# Designing a minibinder against a DVU3141 family protein

This site asks a binder to satisfy several kinds of chemistry at once. Exposed backbone needs hydrogen-bond partners, aromatic and aliphatic side chains need cover, and scattered charges need accommodating, all from one rigid fold. The target is a DVU3141 family protein from Desulfovibrionaceae, possibly a single domain of it, and the binder is an 80-residue minibinder. Every structure and binding verdict here comes from computation, with no experiment behind it.

Target sequence: MLFNDQVAALPEGSTQYFAESPFGPATIEAGALYLSGLGNECRSARVTQGTMSHRFALCKDEKGAWRFIPSVFESVSR

Starting binder: MRVEIFGEGIKKAKLLSLEEKENYVIVKLRVIDEDNKVHYPTLKIYIGEDGNVRLVIADDDIVKDAGIAKGTLKIILSKN

Predicted starting complex, target first:
């Protein structure tokens, strides 16, 4: 089962360790599924590797395949 | 309202402003694509009575889609 399909199938708010992910070994927290303005089924998720954490999105394309979309939000100082 | 931004072919994006109205939001972003070209898209995002995004209008093709989940606006960008 492909990584995108596995994350898309996780229960909302659940976490799972993936030894082989696009990021290498990582823990993935699945976010909420939602319907986009174009009608695409999407899900955001969080990846954690040690102390590092960032988000990504999965959205179904017109073929029904889950596409991986990285976060590009510029961090601001806090 | 919280905003999360995702994209392919994008180096980074920054939220410049978010203006919330009764049934739509106006979002202005600064986007740097993978070729280091800078974009300043303005998005108008219409929100239906159920809280879902119904229509996204933008002045730059780099904006592909948007949605809302749990009070967070999710914006999808793509360079072509």
């Amino acid at each position: 089962m492909l990584f995108n399909d596995q994350v898309a199938a996780l229960p909302e708010g659940s976490t799972q360790y993936f030894a082989e992910s696009p990021f290498g070994p990582a823990t993935i927290e699945a976010g909420a599924l939602y319907l986009s303005g174009l009608g695409n089924e999407c899900r955001s998720a969080r990846v954690t590797q040690g102390t590092m954490s960032h988000r990504f999105a999965l959205c179904k394309d017109e073929k029904g395949a889950w596409r991986f979309i990285p976060s590009v939000f510029e961090s601001v100082s806090r | 309202m919280r905003v999360e931004i995702f994209g392919e072919g994008i180096k980074k994006a920054k939220l410049l402003s978010l203006e919330e109205k009764e049934n739509y939001v106006i979002v202005k972003l600064r986007v740097i694509d993978e070729d280091n070209k800078v974009h300043y898209p303005t998005l108008k995002i219409y929100i239906g009575e159920d809280g879902n995004v119904r229509l996204v209008i933008a002045d730059d093709d780099i904006v592909k889609d948007a949605g809302i989940a749990k009070g967070t606006l999710k914006i999808i960008l793509s360079k072509n």

Each mutant is built on, and compared with, the best design so far, called the parent sequence. Replacements are always in the binder.

## E4D/A13Y/G67F

For the E4D/A13Y/G67F mutant, predicted affinity falls sharply. In the parent sequence, E4 forms a salt bridge with target R55, A13 pairs its backbone with target V72 and E74, and G67 grazes target Y34 and S36. The new rings may crowd these close approaches, but the mutant has no reliable pose to show which replacement matters.

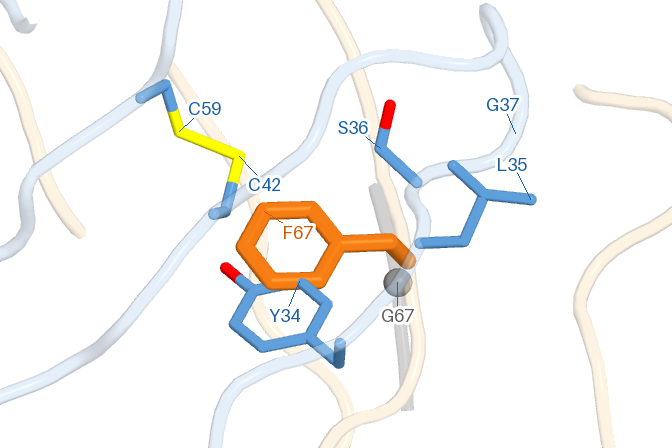
G67F overlaid on the parent pose near target Y34 and S36, with the old side chain gray, the new one orange and target residues blue. The close-ups each come from a single predicted structure, whose polar contacts are dashed; the text follows the consensus of the predictions, so the two can differ.

## G7V/D65R/K74Y

With G7V/D65R/K74Y, the modelled interface binds far worse. G7 ordinarily makes a backbone hydrogen bond to target P70, D65 hydrogen-bonds along the target's S36–N40 turn, and K74 meets target Y34 and S44. Reversing the charge at 65 is a plausible cause, though no position is isolated and the mutant cannot be placed with confidence.

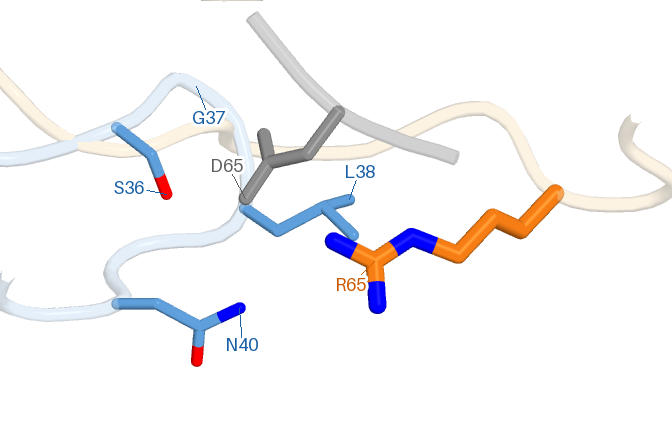
D65R overlaid on the parent pose beside target S36, G37, L38 and N40.

## F6K

F6K makes predicted binding much weaker. F6, on the first strand, nestles among target R55, F56, A57, I69, P70 and S71. Lysine leaves no dependable pose, probably because it removes a broad nonpolar surface and brings positive charge near the target's arginine.

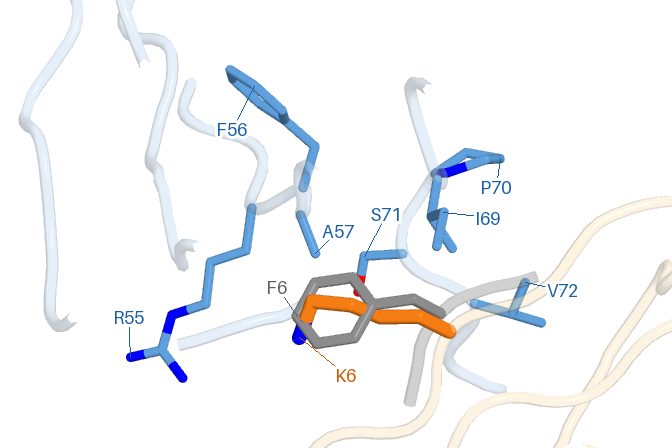
F6K among target R55, F56, A57 and I69–V72.

## I5W/A66Q/K70N

The I5W/A66Q/K70N mutant is expected to associate less readily than the parent sequence. There, I5 lies against target V72 and F73 and bonds to their backbone, A66 bonds to the backbone of target G37, and K70 pairs with target E12. Added bulk could disturb either backbone contact, but the new pose is too uncertain to tell.

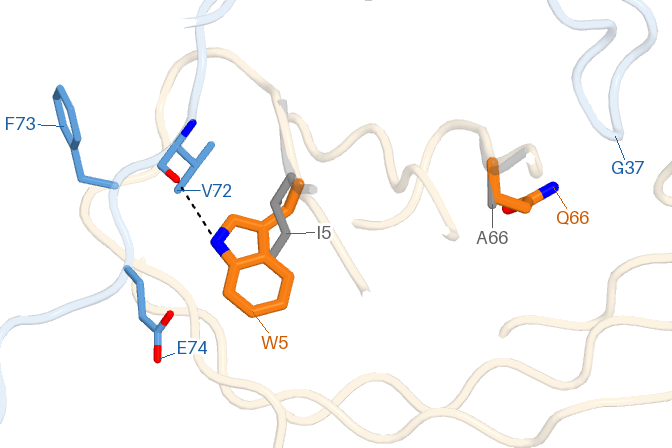
I5W and A66Q with target G37 and V72–E74.

## R2K/K12R/L15W

R2K/K12R/L15W gives a roughly equivalent binder in the model. Position 2 no longer holds a like charge near target R55, but position 12 gives up its salt bridge to target E74, and position 15 trades target F73 for R78. Gains and losses may cancel. The parent sequence stays.

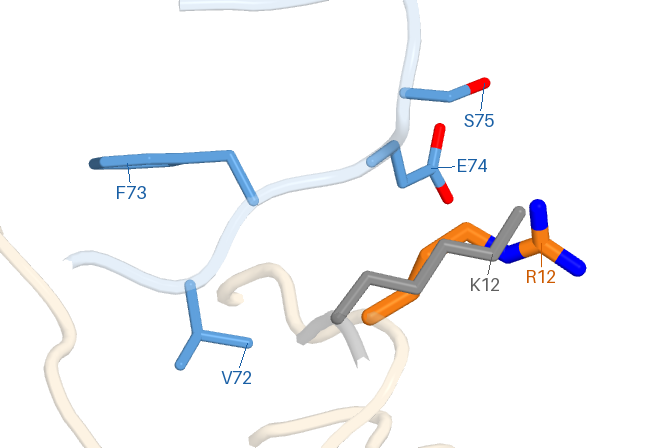
K12R beside target V72–S75.

## E8M/K12V/K74Y

E8M/K12V/K74Y is predicted to stabilize binding. M8 exchanges a salt bridge with target R67 for packing against target I69 and P70. V12 still touches target E74, whose salt bridge passes to binder R30. Y74 rests on target Y34 and S44, giving up lysine's hydrogen bond to the serine.

Nonpolar cover seems to suit these patches, although the credit cannot be divided. K74Y was evidently not enough to rescue its earlier combination. All three replacements enter the parent sequence.

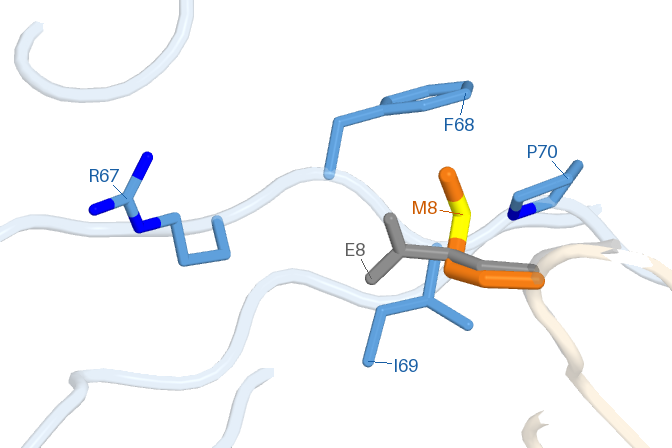
E8M next to target R67–P70.

## E4D/F6Y/K70N

For E4D/F6Y/K70N, computed affinity falls. D4 keeps the salt bridge to target R55 and Y6 keeps phenylalanine's neighbours, while N70 reduces the salt bridge with target E12 to a hydrogen bond. That weaker pairing or a poorly accommodated tyrosine hydroxyl could be responsible.

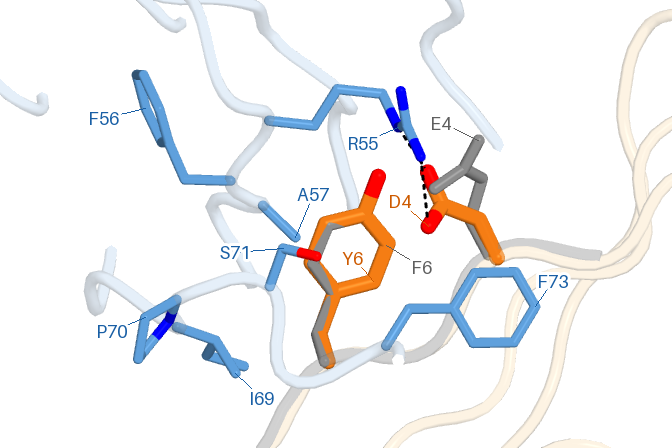
F6Y and E4D with target R55–A57, I69–S71 and F73.

## I5R

With I5R, the interface is modelled to bind far worse. Isoleucine packs against target F73 while its backbone bonds to target V72, and arginine yields no trustworthy pose. A long, charged side chain probably fits badly where the backbones meet.

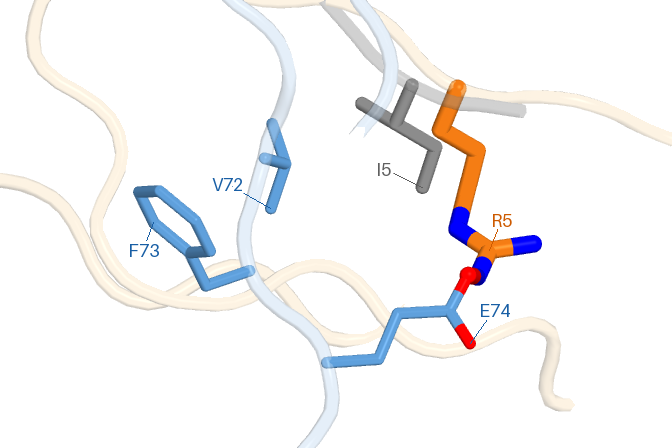
I5R beside target V72, F73 and E74.

## V3M/N52R/K64H

V3M/N52R/K64H makes predicted binding stronger. M3 settles against target F73, which valine only brushed. R52, in a loop, reaches target L35, where asparagine had no lasting contact. H64, like the lysine before it, only skims target L38, and binder I5 regains a backbone bond to target F73. Longer reach at 3 and 52 may explain the gain, but neither is tested alone. All three are carried forward.

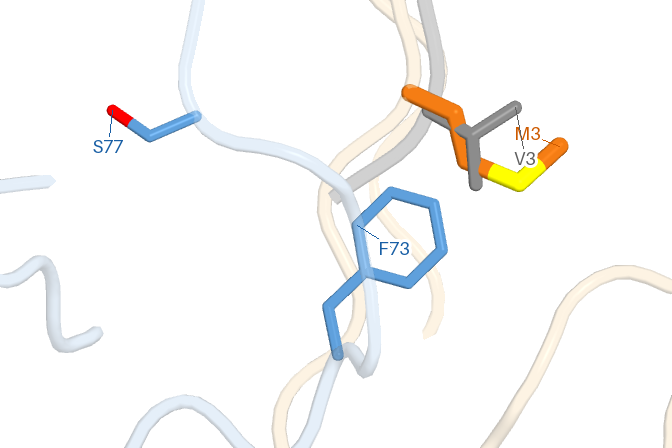
V3M near target F73 and S77.

## I5K/F6D/G7Y

The I5K/F6D/G7Y mutant is expected to associate far less readily, and no convincing pose emerges. These consecutive residues normally run along target P70–F73, supplying backbone bonds and nonpolar packing. Charges at 5 and 6 echo the single replacements already seen, so the effect of Y7 remains unknown.

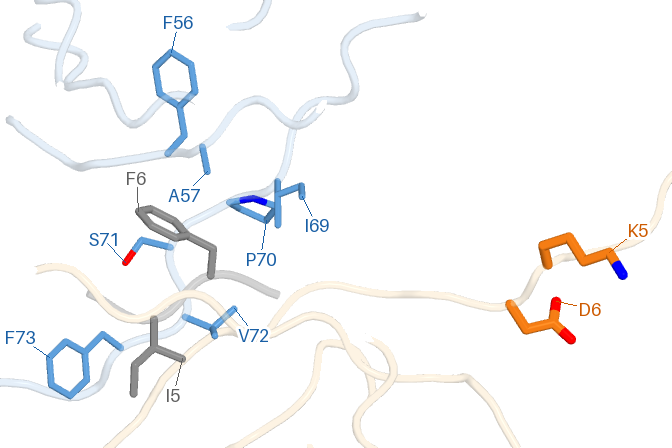
F6D and I5K overlaid on the parent pose near target F56, A57 and I69–F73.

## E4N/I5L/K11Q

E4N/I5L/K11Q gives an impaired binder by prediction. N4 keeps only a hydrogen bond to target R55. L5 still touches target F73 but loses its backbone bond there, and binder M3 leaves that ring. Q11 loses a marginal contact with target V72. The missing salt bridge and looser packing are both plausible causes.

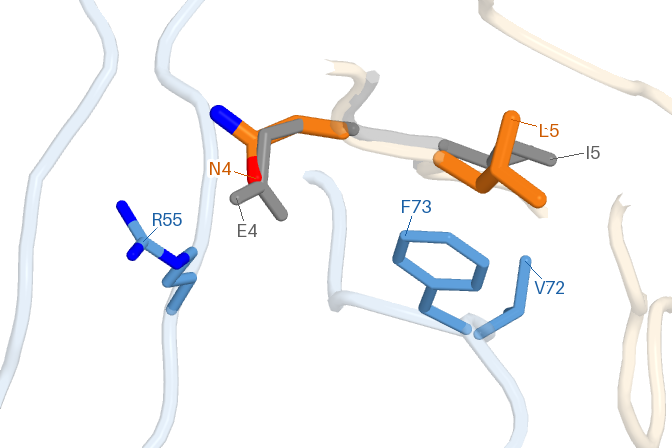
I5L and E4N with target R55, V72 and F73.

## D65Y

D65Y is strongly destabilizing for modelled binding. Aspartate hydrogen-bonds to target S36 and N40 and to the backbone of target G37 and L38. Tyrosine instead lies along target Y34–G37 and bonds to the L35 backbone, while binder R52, V53 and A66 lose their contacts. A ring apparently cannot substitute for a compact carboxylate that accepts hydrogen bonds around a turn.

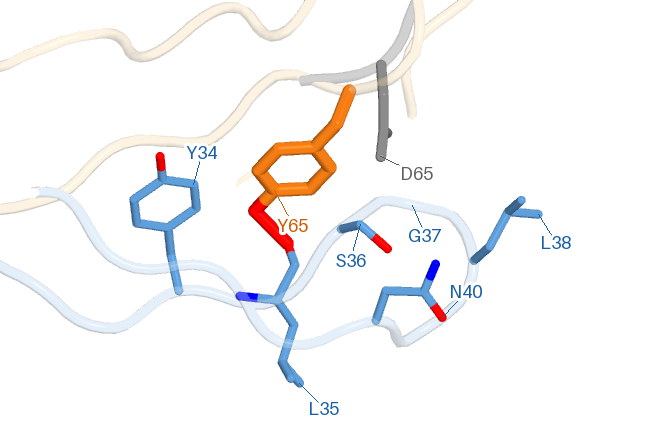
D65Y against target Y34–L38 and N40.

## A66N

For A66N, predicted affinity drops steeply and the pose becomes uncertain. Alanine sits on the seventh strand, its backbone bonded to target G37. Asparagine could in principle make the same bond, so its larger, polar side chain is the likely obstacle, consistent with the earlier mutant containing A66Q.

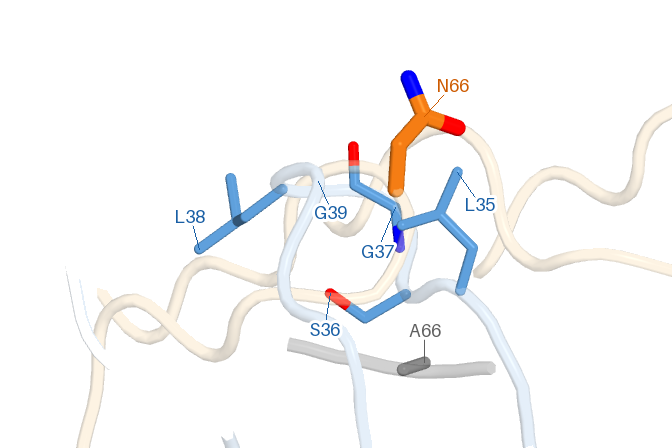
A66N overlaid on the parent pose beside target L35–G39.

## K14Q

With K14Q, the computed interface binds worse. Glutamine keeps lysine's packing against target E74 and adds a hydrogen bond, but binder R30 loses its salt bridge to that glutamate and binder R52 leaves target L35. Positive charge near this acidic residue may be worth more than a neutral hydrogen bond.

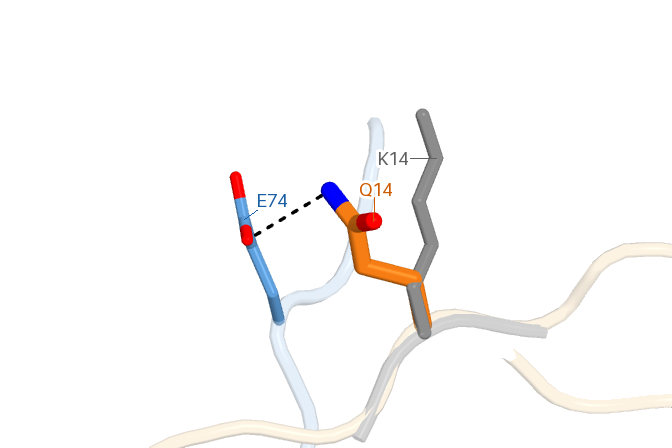
K14Q beside target E74.

## I76T

I76T makes binding stronger in the prediction. Threonine, on the eighth strand, touches target I69 just as isoleucine does, and binder I5 loses its backbone bond to target F73. The contacts do not explain the gain. T76 joins the parent sequence.

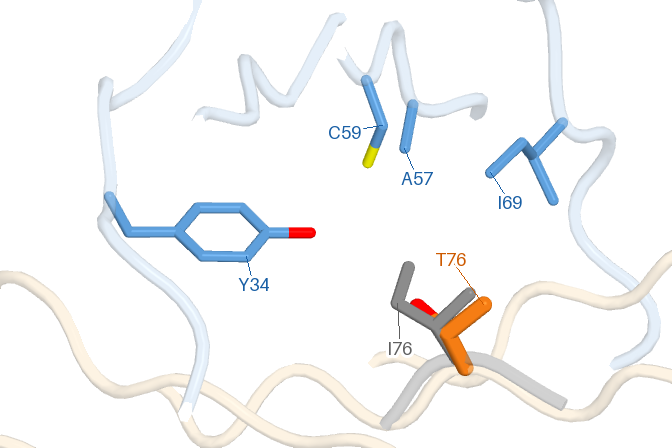
I76T near target Y34, A57, C59 and I69.

## I10M/K14E/R52I

The I10M/K14E/R52I mutant is predicted to associate less readily. M10 maintains contact with target V72, but E14 loses touch with target E74 and I52 with target L35. Repulsion between the glutamates would fit the K14Q result, though the change at 52 may also contribute.

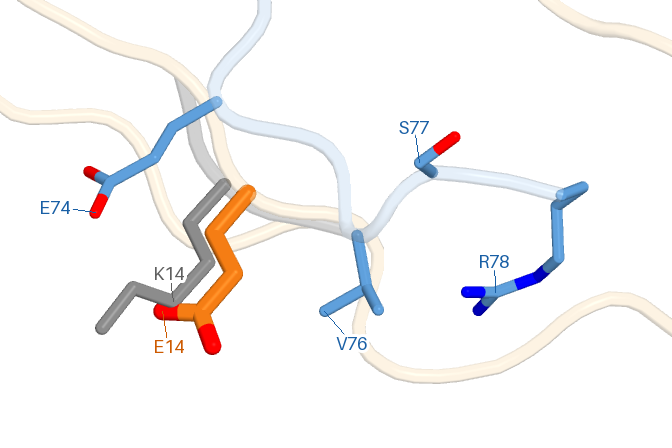
K14E near target E74 and V76–R78.

## F6V/K14A/I68M

F6V/K14A/I68M gives a severely impaired binder in the model. V6 keeps target A57 and I69–S71 but no longer reaches R55 or F56. A14 leaves target E74, and M68 stays as marginal to target Y34 as isoleucine. An underfilled pocket and the missing lysine probably both cost something.

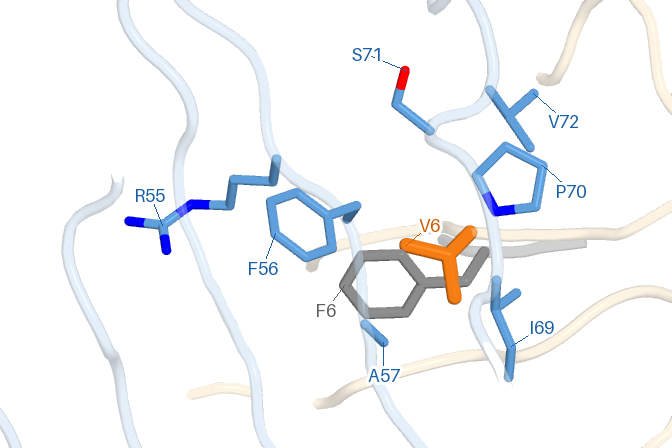
F6V among target R55–A57 and I69–V72.

## V53L

V53L is about neutral for predicted binding. Valine, in a loop, packs against target G37. Leucine only grazes it, while binder L55 picks up target L38, perhaps compensating. The parent sequence keeps valine.

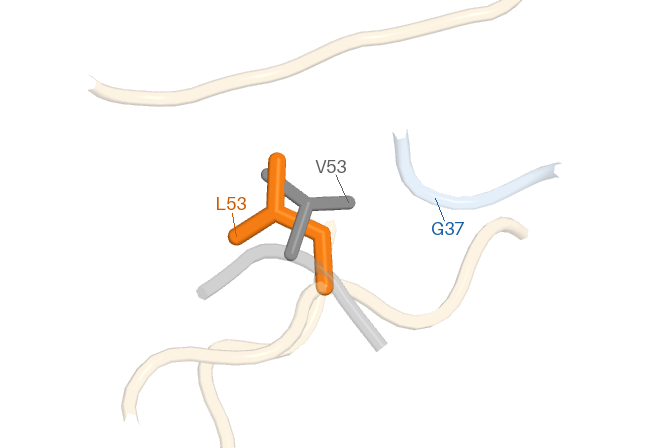
V53L beside target G37.

## What the target wants

The best design carries V3M/E8M/K12V/N52R/K64H/K74Y/I76T. It is predicted to bind far better than the starting binder, with a confidently modelled interface.

Final binder: MRMEIFGMGIKVAKLLSLEEKENYVIVKLRVIDEDNKVHYPTLKIYIGEDGRVRLVIADDDIVHDAGIAKGTLYITLSKN

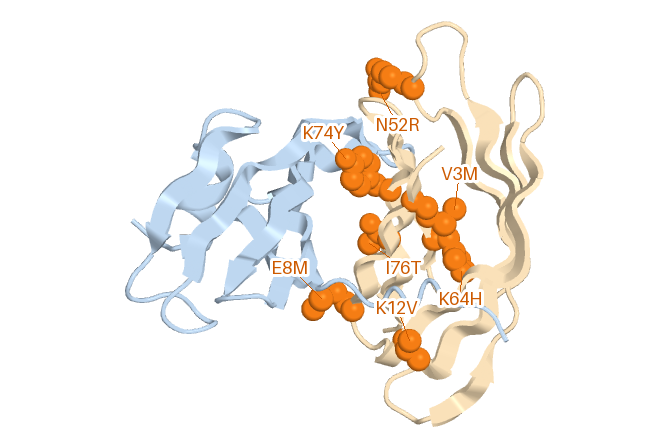
The final complex, target pale blue and binder pale orange, with side chains that differ from the start as orange spheres.

The predictions favor preserving two anchors. One is the backbone pairing of binder I5, G7 and A13 along target P70–E74, with isoleucine at 5 and phenylalanine at 6 filling the pocket between target R55 and I69. The other is the grip on the target's S36–N40 turn, with aspartate at binder position 65 and a small alanine at 66.

Around these anchors, the predictions favor lysine at binder position 14 near target E74 and, less certainly, E4 and K70 opposite target R55 and E12. Threonine is preferred to isoleucine at 76. Binder M3, M8, R52 and Y74 offer long or aromatic side chains to target F73, I69, L35 and Y34, respectively, though their support comes only from combined replacements.

The changes to avoid, on these predictions, are charge at binder positions 5 and 6, a bulky substitute for D65, a larger polar side chain at 66, and loss of the positive charge at 14.